# Editing a minibinder against dihydrolipoamide dehydrogenase

Target, dihydrolipoamide dehydrogenase: MQPYPFHFARQGVEYTIGKFPFAANSRAKCNNDTDGLVKVLADKHTDRLLGAHLIGPAAGELINEAALAMEYGASCEDVARVCHAHPTCSEAFREANLAAYFGKPINF

Starting binder: SRLLREIEEVLEKIEKNPDDPEIQKEAFEIIDRFYEAVGEEGFVTIVKDKDRERPRILNRDSLHPGDPDYAENLIILLSSILFIYSNN

Structure prediction before any mutation:
Amino acid sequence: MQPYPFHFARQGVEYTIGKFPFAANSRAKCNNDTDGLVKVLADKHTDRLLGAHLIGPAAGELINEAALAMEYGASCEDVARVCHAHPTCSEAFREANLAAYFGKPINF
Amino acid sequence: SRLLREIEEVLEKIEKNPDDPEIQKEAFEIIDRFYEAVGEEGFVTIVKDKDRERPRILNRDSLHPGDPDYAENLIILLSSILFIYSNN
């Protein structure tokens, strides 16, 4: 049985992965609620956000940021460029997007 | 873990027979046990497939047997659980 990323591979979609653990997030550390992580998937060529997978603090709240971004066709770079308030758990989502962005070729 | 192994096994079953109501019930029961294990914050995912116009938000509470996409949503949620615990 193939994990979720291979589902996209079977559909002919090439992707990159970004991840960030809540153990490294300032708000989660302040709250002693550091279990979990954010993983995002982005189209390898367009950088478009294809999915976000969250386990941990505020997962249900953070998913709505991902939903808004995806509804408007955002890239991982788009999310990473947005100012996120400090300290918030949403910074973990920004960091995961940044990791996915740096993990793919840049056309410059 | 044993639960991740059960998820792998039921995912294989439901991908082969997505409309089998007993397999769907087994898949949901395994998902329910997963949520009992991860605590009150739970797990949530959002995905946009290549062939869909709109993303889907999935967790245990979004799974409705009357939904025409129920089997597919079970498959995606199970796959997403395996993905977050993978080394990728």

All structures and binding outcomes here are computed rather than measured.

## The third helix

Q: Binder F83 nestles among target Y4, P5, I17, K39, L41 and H53. Could F83Y weaken the interaction?

A: Yes, it is predicted to. The ring gains target P3 but loses I17, and binder N88 loses its backbone hydrogen bond to target K19. The added hydroxyl probably fits this pocket poorly.

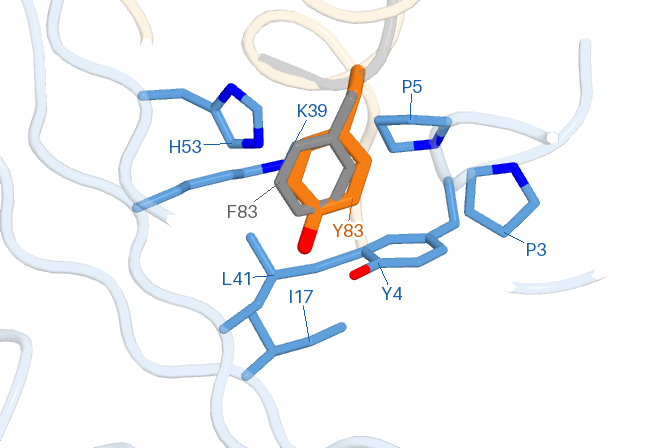
F83Y near target P3, I17 and K39, with the old side chain gray, the new one orange and target residues blue. Each close-up shows one of several predicted models, with close polar atoms joined by dashes; some don't hold up in repeat predictions, and the text doesn't count them.

Q: Binder I84 rests against target L37, H53, L54 and I55. Should I84Q be avoided?

A: Yes, predicted binding drops. Glutamine hydrogen-bonds to the backbone of target L37 but stops packing against L37 and L54. This patch seems to prefer a nonpolar partner.

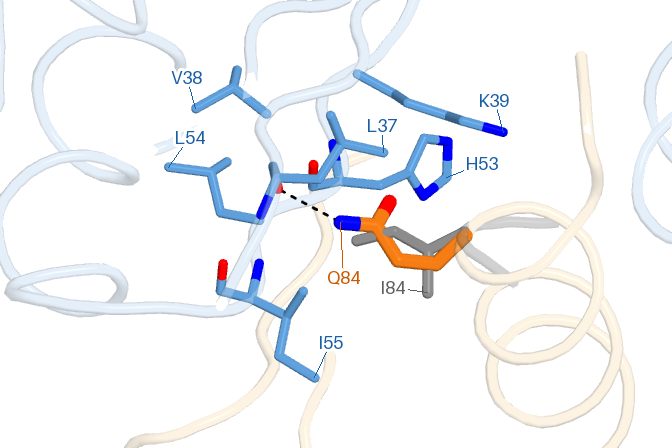
I84Q beside target L37, H53, L54 and I55.

## The strands and their surroundings

Q: Binder V47 grazes the target, K48 pairs backbones with target L50, and binder I57 meets target I63. Do V47Y, K48Y and I57Y undermine what the parent sequence does well?

A: Yes, modelled binding weakens. Y48 and Y57 keep those contacts, while binder F43 leaves target L54. Bulk may be a problem, but no single edit can be blamed.

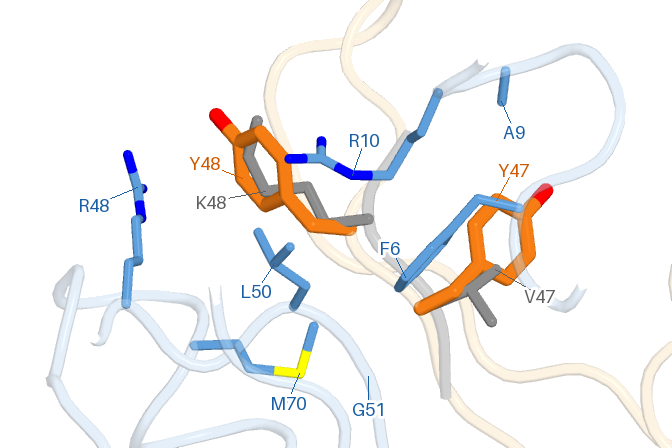
V47Y and K48Y near target L50, G51 and M70.

Q: Binder loop residue R54 forms a salt bridge with target E71. Quick check on R54I: gain, loss or wash?

A: A predicted loss. Isoleucine finds no lasting contact, and binder E15's bridge to target R10 also goes. The positive charge probably matters.

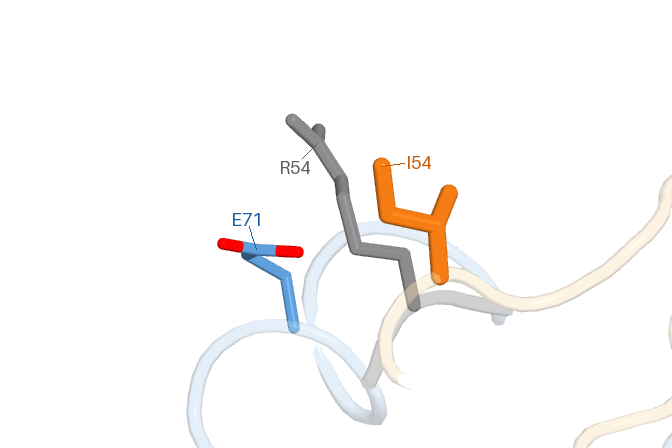
R54I beside target E71.

Q: Binder loop residue G42 skims target L54 to G56. Binder I46 touches target A52, I63, A66, A67 and M70, while binder I84 covers the patch around target L37. What do G42A, I46A and I84L do to binding strength?

A: Predicted strength increases, and this becomes the parent sequence. A42 gains a backbone hydrogen bond with target G56. A46 keeps its backbone bond to target A52 and its packing against I63 and M70, and binder L84 stays on the nonpolar patch. A smaller residue 46 may let the strand settle closer, though this step isolates no edit.

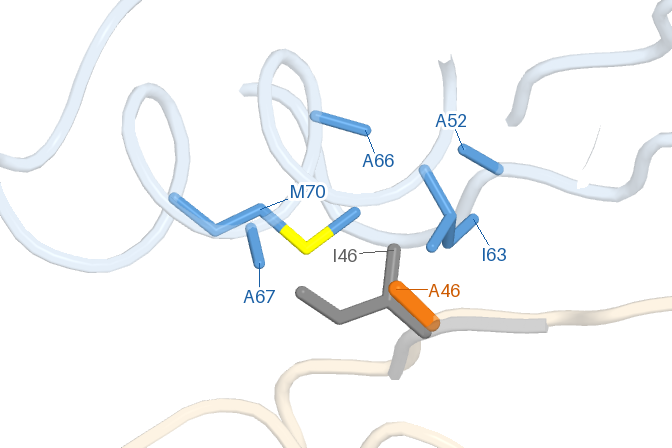
I46A facing target A52, I63, A67 and M70.

Q: Binder V47 brushes the target, I57 meets target I63 and A67, and binder F83 fills its pocket. Could V47M, I57F and F83Y weaken the interaction?

A: Yes, the predicted loss is large. No reliable bound arrangement emerges, so contacts cannot explain it.

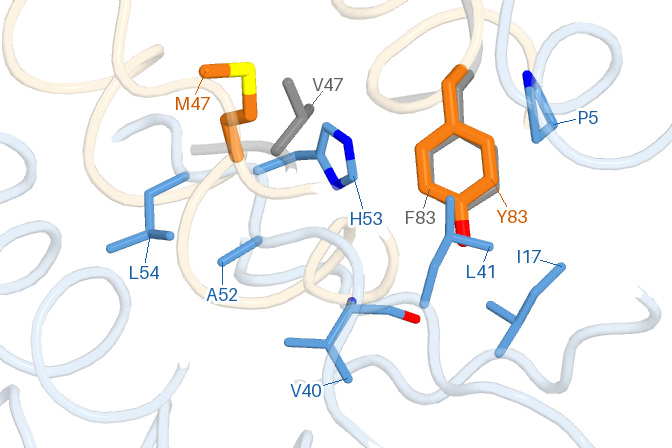
F83Y and V47M laid onto the parent's pose, near target P5, I17, L41 and H53.

## The tail, loops and central contacts

Q: In the binder's tail, N87 only brushes target K19. Should N87S be avoided?

A: Not necessarily; it is predicted to be neutral. A backbone hydrogen bond to target K19 appears but seems to add little, and the parent sequence stays.

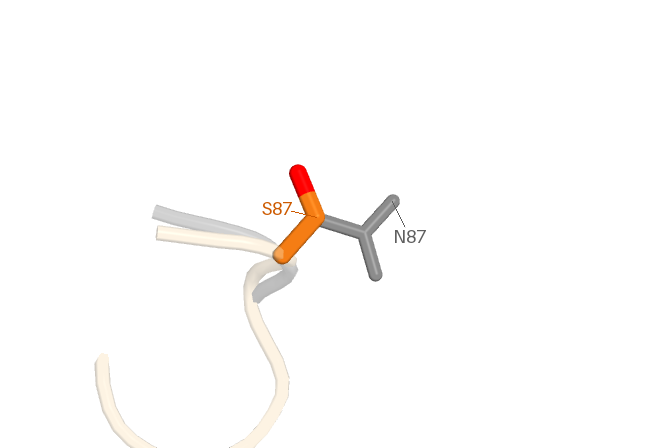
N87S, with no target residue close enough to draw.

Q: Binder T45 hydrogen-bonds to target A52 and H53, binder K48 contacts target L50 and M70, and binder F83 occupies its pocket. Do T45W, K48E and F83D undermine this arrangement?

A: Yes, computed binding falls sharply. The binder shifts: W45 lies against target I63, A67 and M70, binder E48 loses its backbone pairing, and D83 loses the pocket packing. Bulk in the strand and charge in the pocket could both contribute.

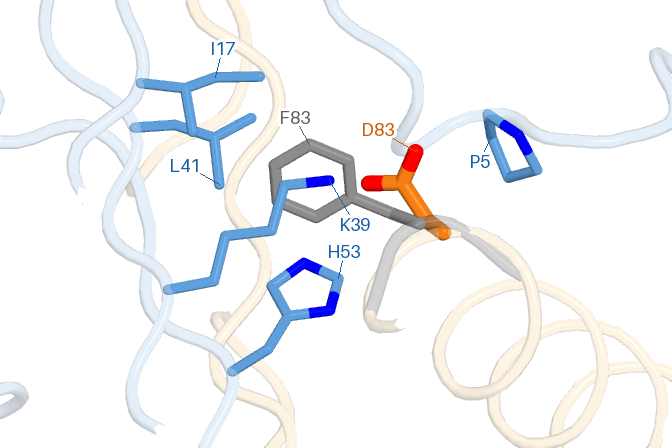
F83D with target P5, I17, K39, L41 and H53.

Q: Binder loop residue K50 hardly reaches target Q11 and V13. Is K50N a gain, a loss or a wash?

A: A predicted wash, and it is not kept. Asparagine makes the same glancing contacts, suggesting that this side chain contributes little.

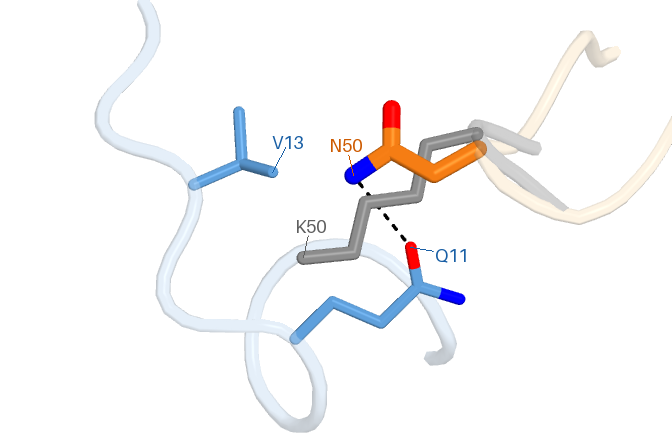
K50N near target Q11 and V13.

Q: Binder N88 leans on target I17. How does N88E affect binding strength?

A: Expected strength is about the same, so the parent sequence stays. E88 keeps that contact and adds backbone hydrogen bonds to target K19 and K39, perhaps worth little at a mobile chain end.

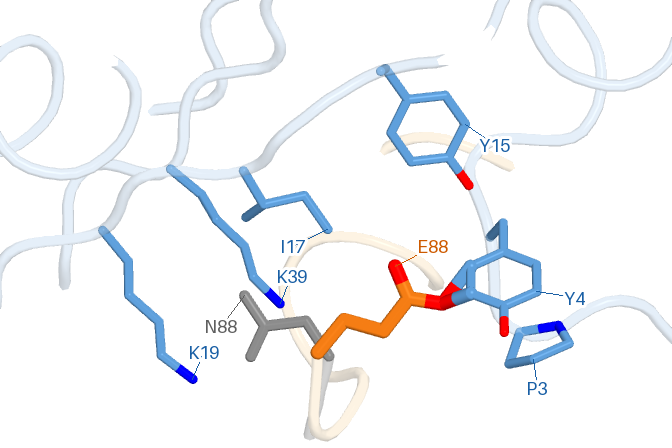
N88E near target I17, K19 and K39.

Q: Binder S80, in the third helix, lightly touches target Y4 and H53. Could S80Q weaken the interaction?

A: Yes, predicted binding is far weaker. Yet glutamine hydrogen-bonds to target H53 and packs against it. The contacts do not explain the loss, though crowding is possible.

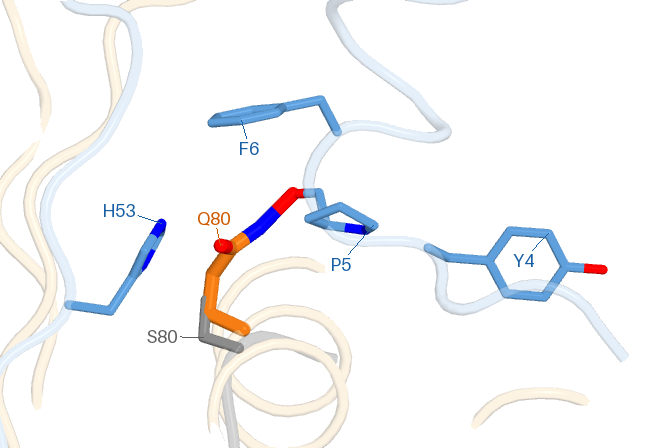
S80Q near target Y4, F6 and H53.

Q: Return to binder N88, against target I17. Is N88Q an edit to avoid?

A: Not necessarily; modelled binding holds level, and the edit is not kept. Glutamine makes the same contacts as glutamate, so charge seems unimportant here.

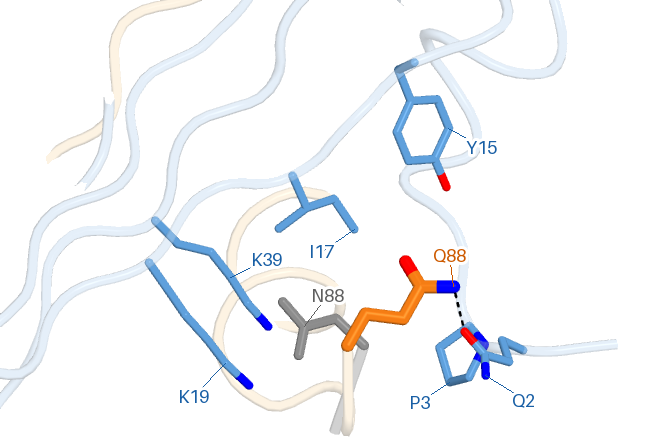
N88Q near target I17, K19 and K39.

Q: Binder F43, just before the first strand, lies against target L54 and I55. Does F43N undermine what the parent sequence does well?

A: No, predicted binding improves, and this becomes the parent sequence. N43 keeps target I55, which binder F34 now also reaches. The backbone bond to target G56 passes from binder A42 to E41, and binder D49 gains a hydrogen bond to target Q11. The smaller residue may let the loop reseat.

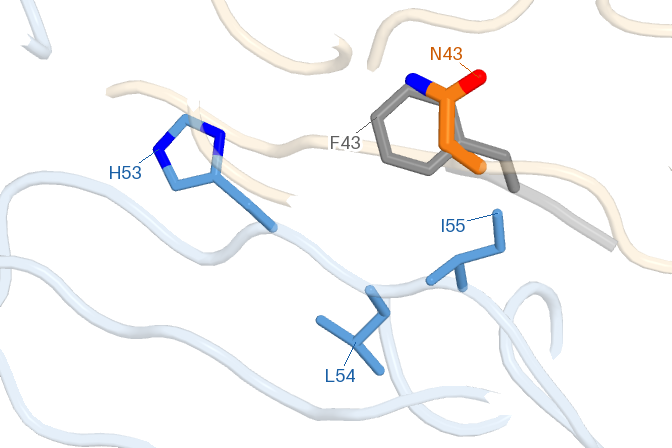
F43N beside target H53, L54 and I55.

## The helix and strand faces

Q: Binder L84 covers target L37, H53, L54 and I55. Quick check on L84F: gain, loss or wash?

A: A predicted loss. F84 gains a backbone bond to target K39 but loses target L54, and the recent contacts of binder F34 and E41 disappear. The ring may be too bulky.

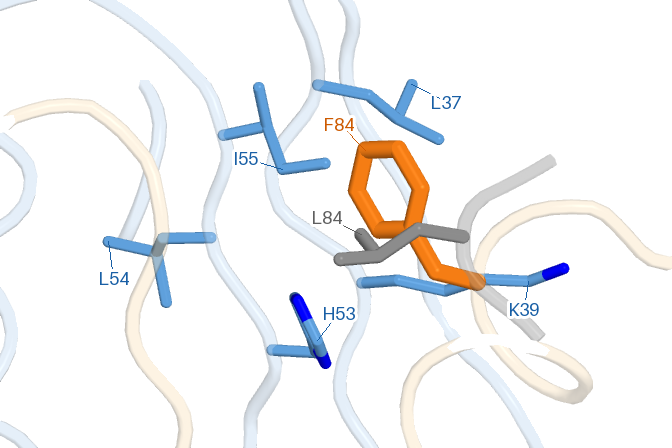
L84F among target L37, K39, H53 and I55.

Q: Binder R56 grazes target H7, binder E72 rests against that histidine, and L78 has no stable target contact. What is the impact of R56N, E72D and L78V?

A: Predicted binding strength decreases greatly. None of the new residues holds a target contact, and binder D49 loses its hydrogen bond to target H7. Shorter side chains may leave that histidine unsupported or loosen the binder's fold.

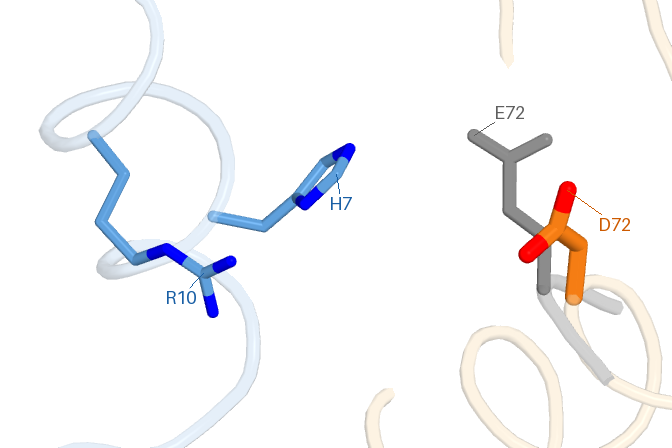
E72D near target H7 and R10.

Q: Binder N43, V47 and R54 meet target I55, F8 and E71, respectively. Could N43Y, V47M and R54K weaken the interaction?

A: Yes, by a large predicted margin. All three make only faint contact, and lysine fails to keep the salt bridge. Charge alone may not suffice, though this step cannot separate the edits.

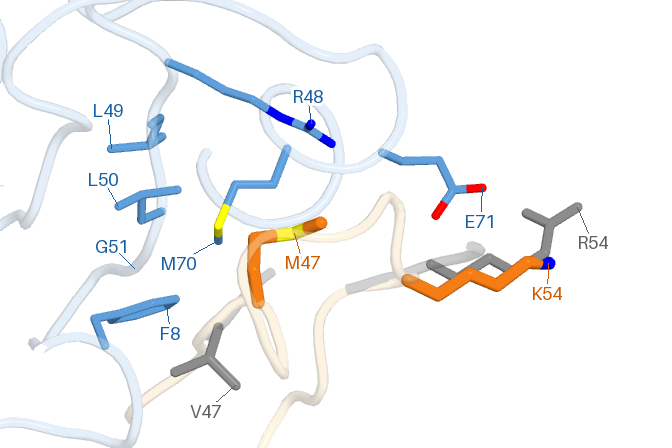
V47M and R54K near target F8, M70 and E71.

Q: Binder F83 still sits among target P5, I17, K39, L41 and H53. Should F83Y be avoided in this parent sequence?

A: Yes, predicted binding drops steeply. Tyrosine gains target Y4 but loses P5 and I17, again suggesting that the hydroxyl displaces the ring.

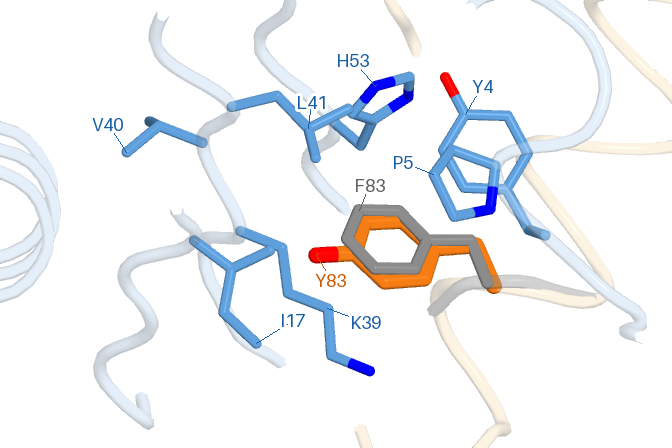
F83Y among target Y4, P5, I17 and H53.

## What the target wants

The best design carries G42A, F43N, I46A and I84L, and is predicted to bind far better than the starting binder, with a confidently modelled interface.

Final sequence: SRLLREIEEVLEKIEKNPDDPEIQKEAFEIIDRFYEAVGEEANVTAVKDKDRERPRILNRDSLHPGDPDYAENLIILLSSILFLYSNN

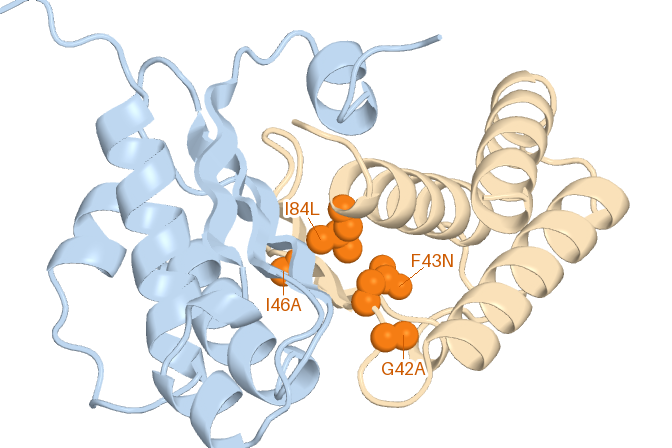
The final complex, with the target pale blue, the binder pale orange and side chains that differ from the start as orange spheres.

The predictions favor a binder strand whose residues 44, 46 and 48 pair backbones with target L54, A52 and L50, with binder T45 hydrogen-bonded to target H53. Leading into that strand, asparagine does better than phenylalanine at 43. Alanines at 42 and 46 and leucine at 84 are supported only as a group.

On the third helix, they favor phenylalanine at 83 for the pocket around target I17, an aliphatic residue at 84 against target L37 and I55, and a small serine at 80. At the edges, they favor arginine at 54 opposite target E71 and, less certainly, preserved contacts with target H7.

The edits to avoid, by these predictions, are tyrosine at 83, glutamine or phenylalanine at 84, glutamine at 80 and isoleucine at 54. Binder positions 50, 87 and 88 tolerate the polar swaps tried, and an extra hydrogen bond alone does not promise stronger predicted binding.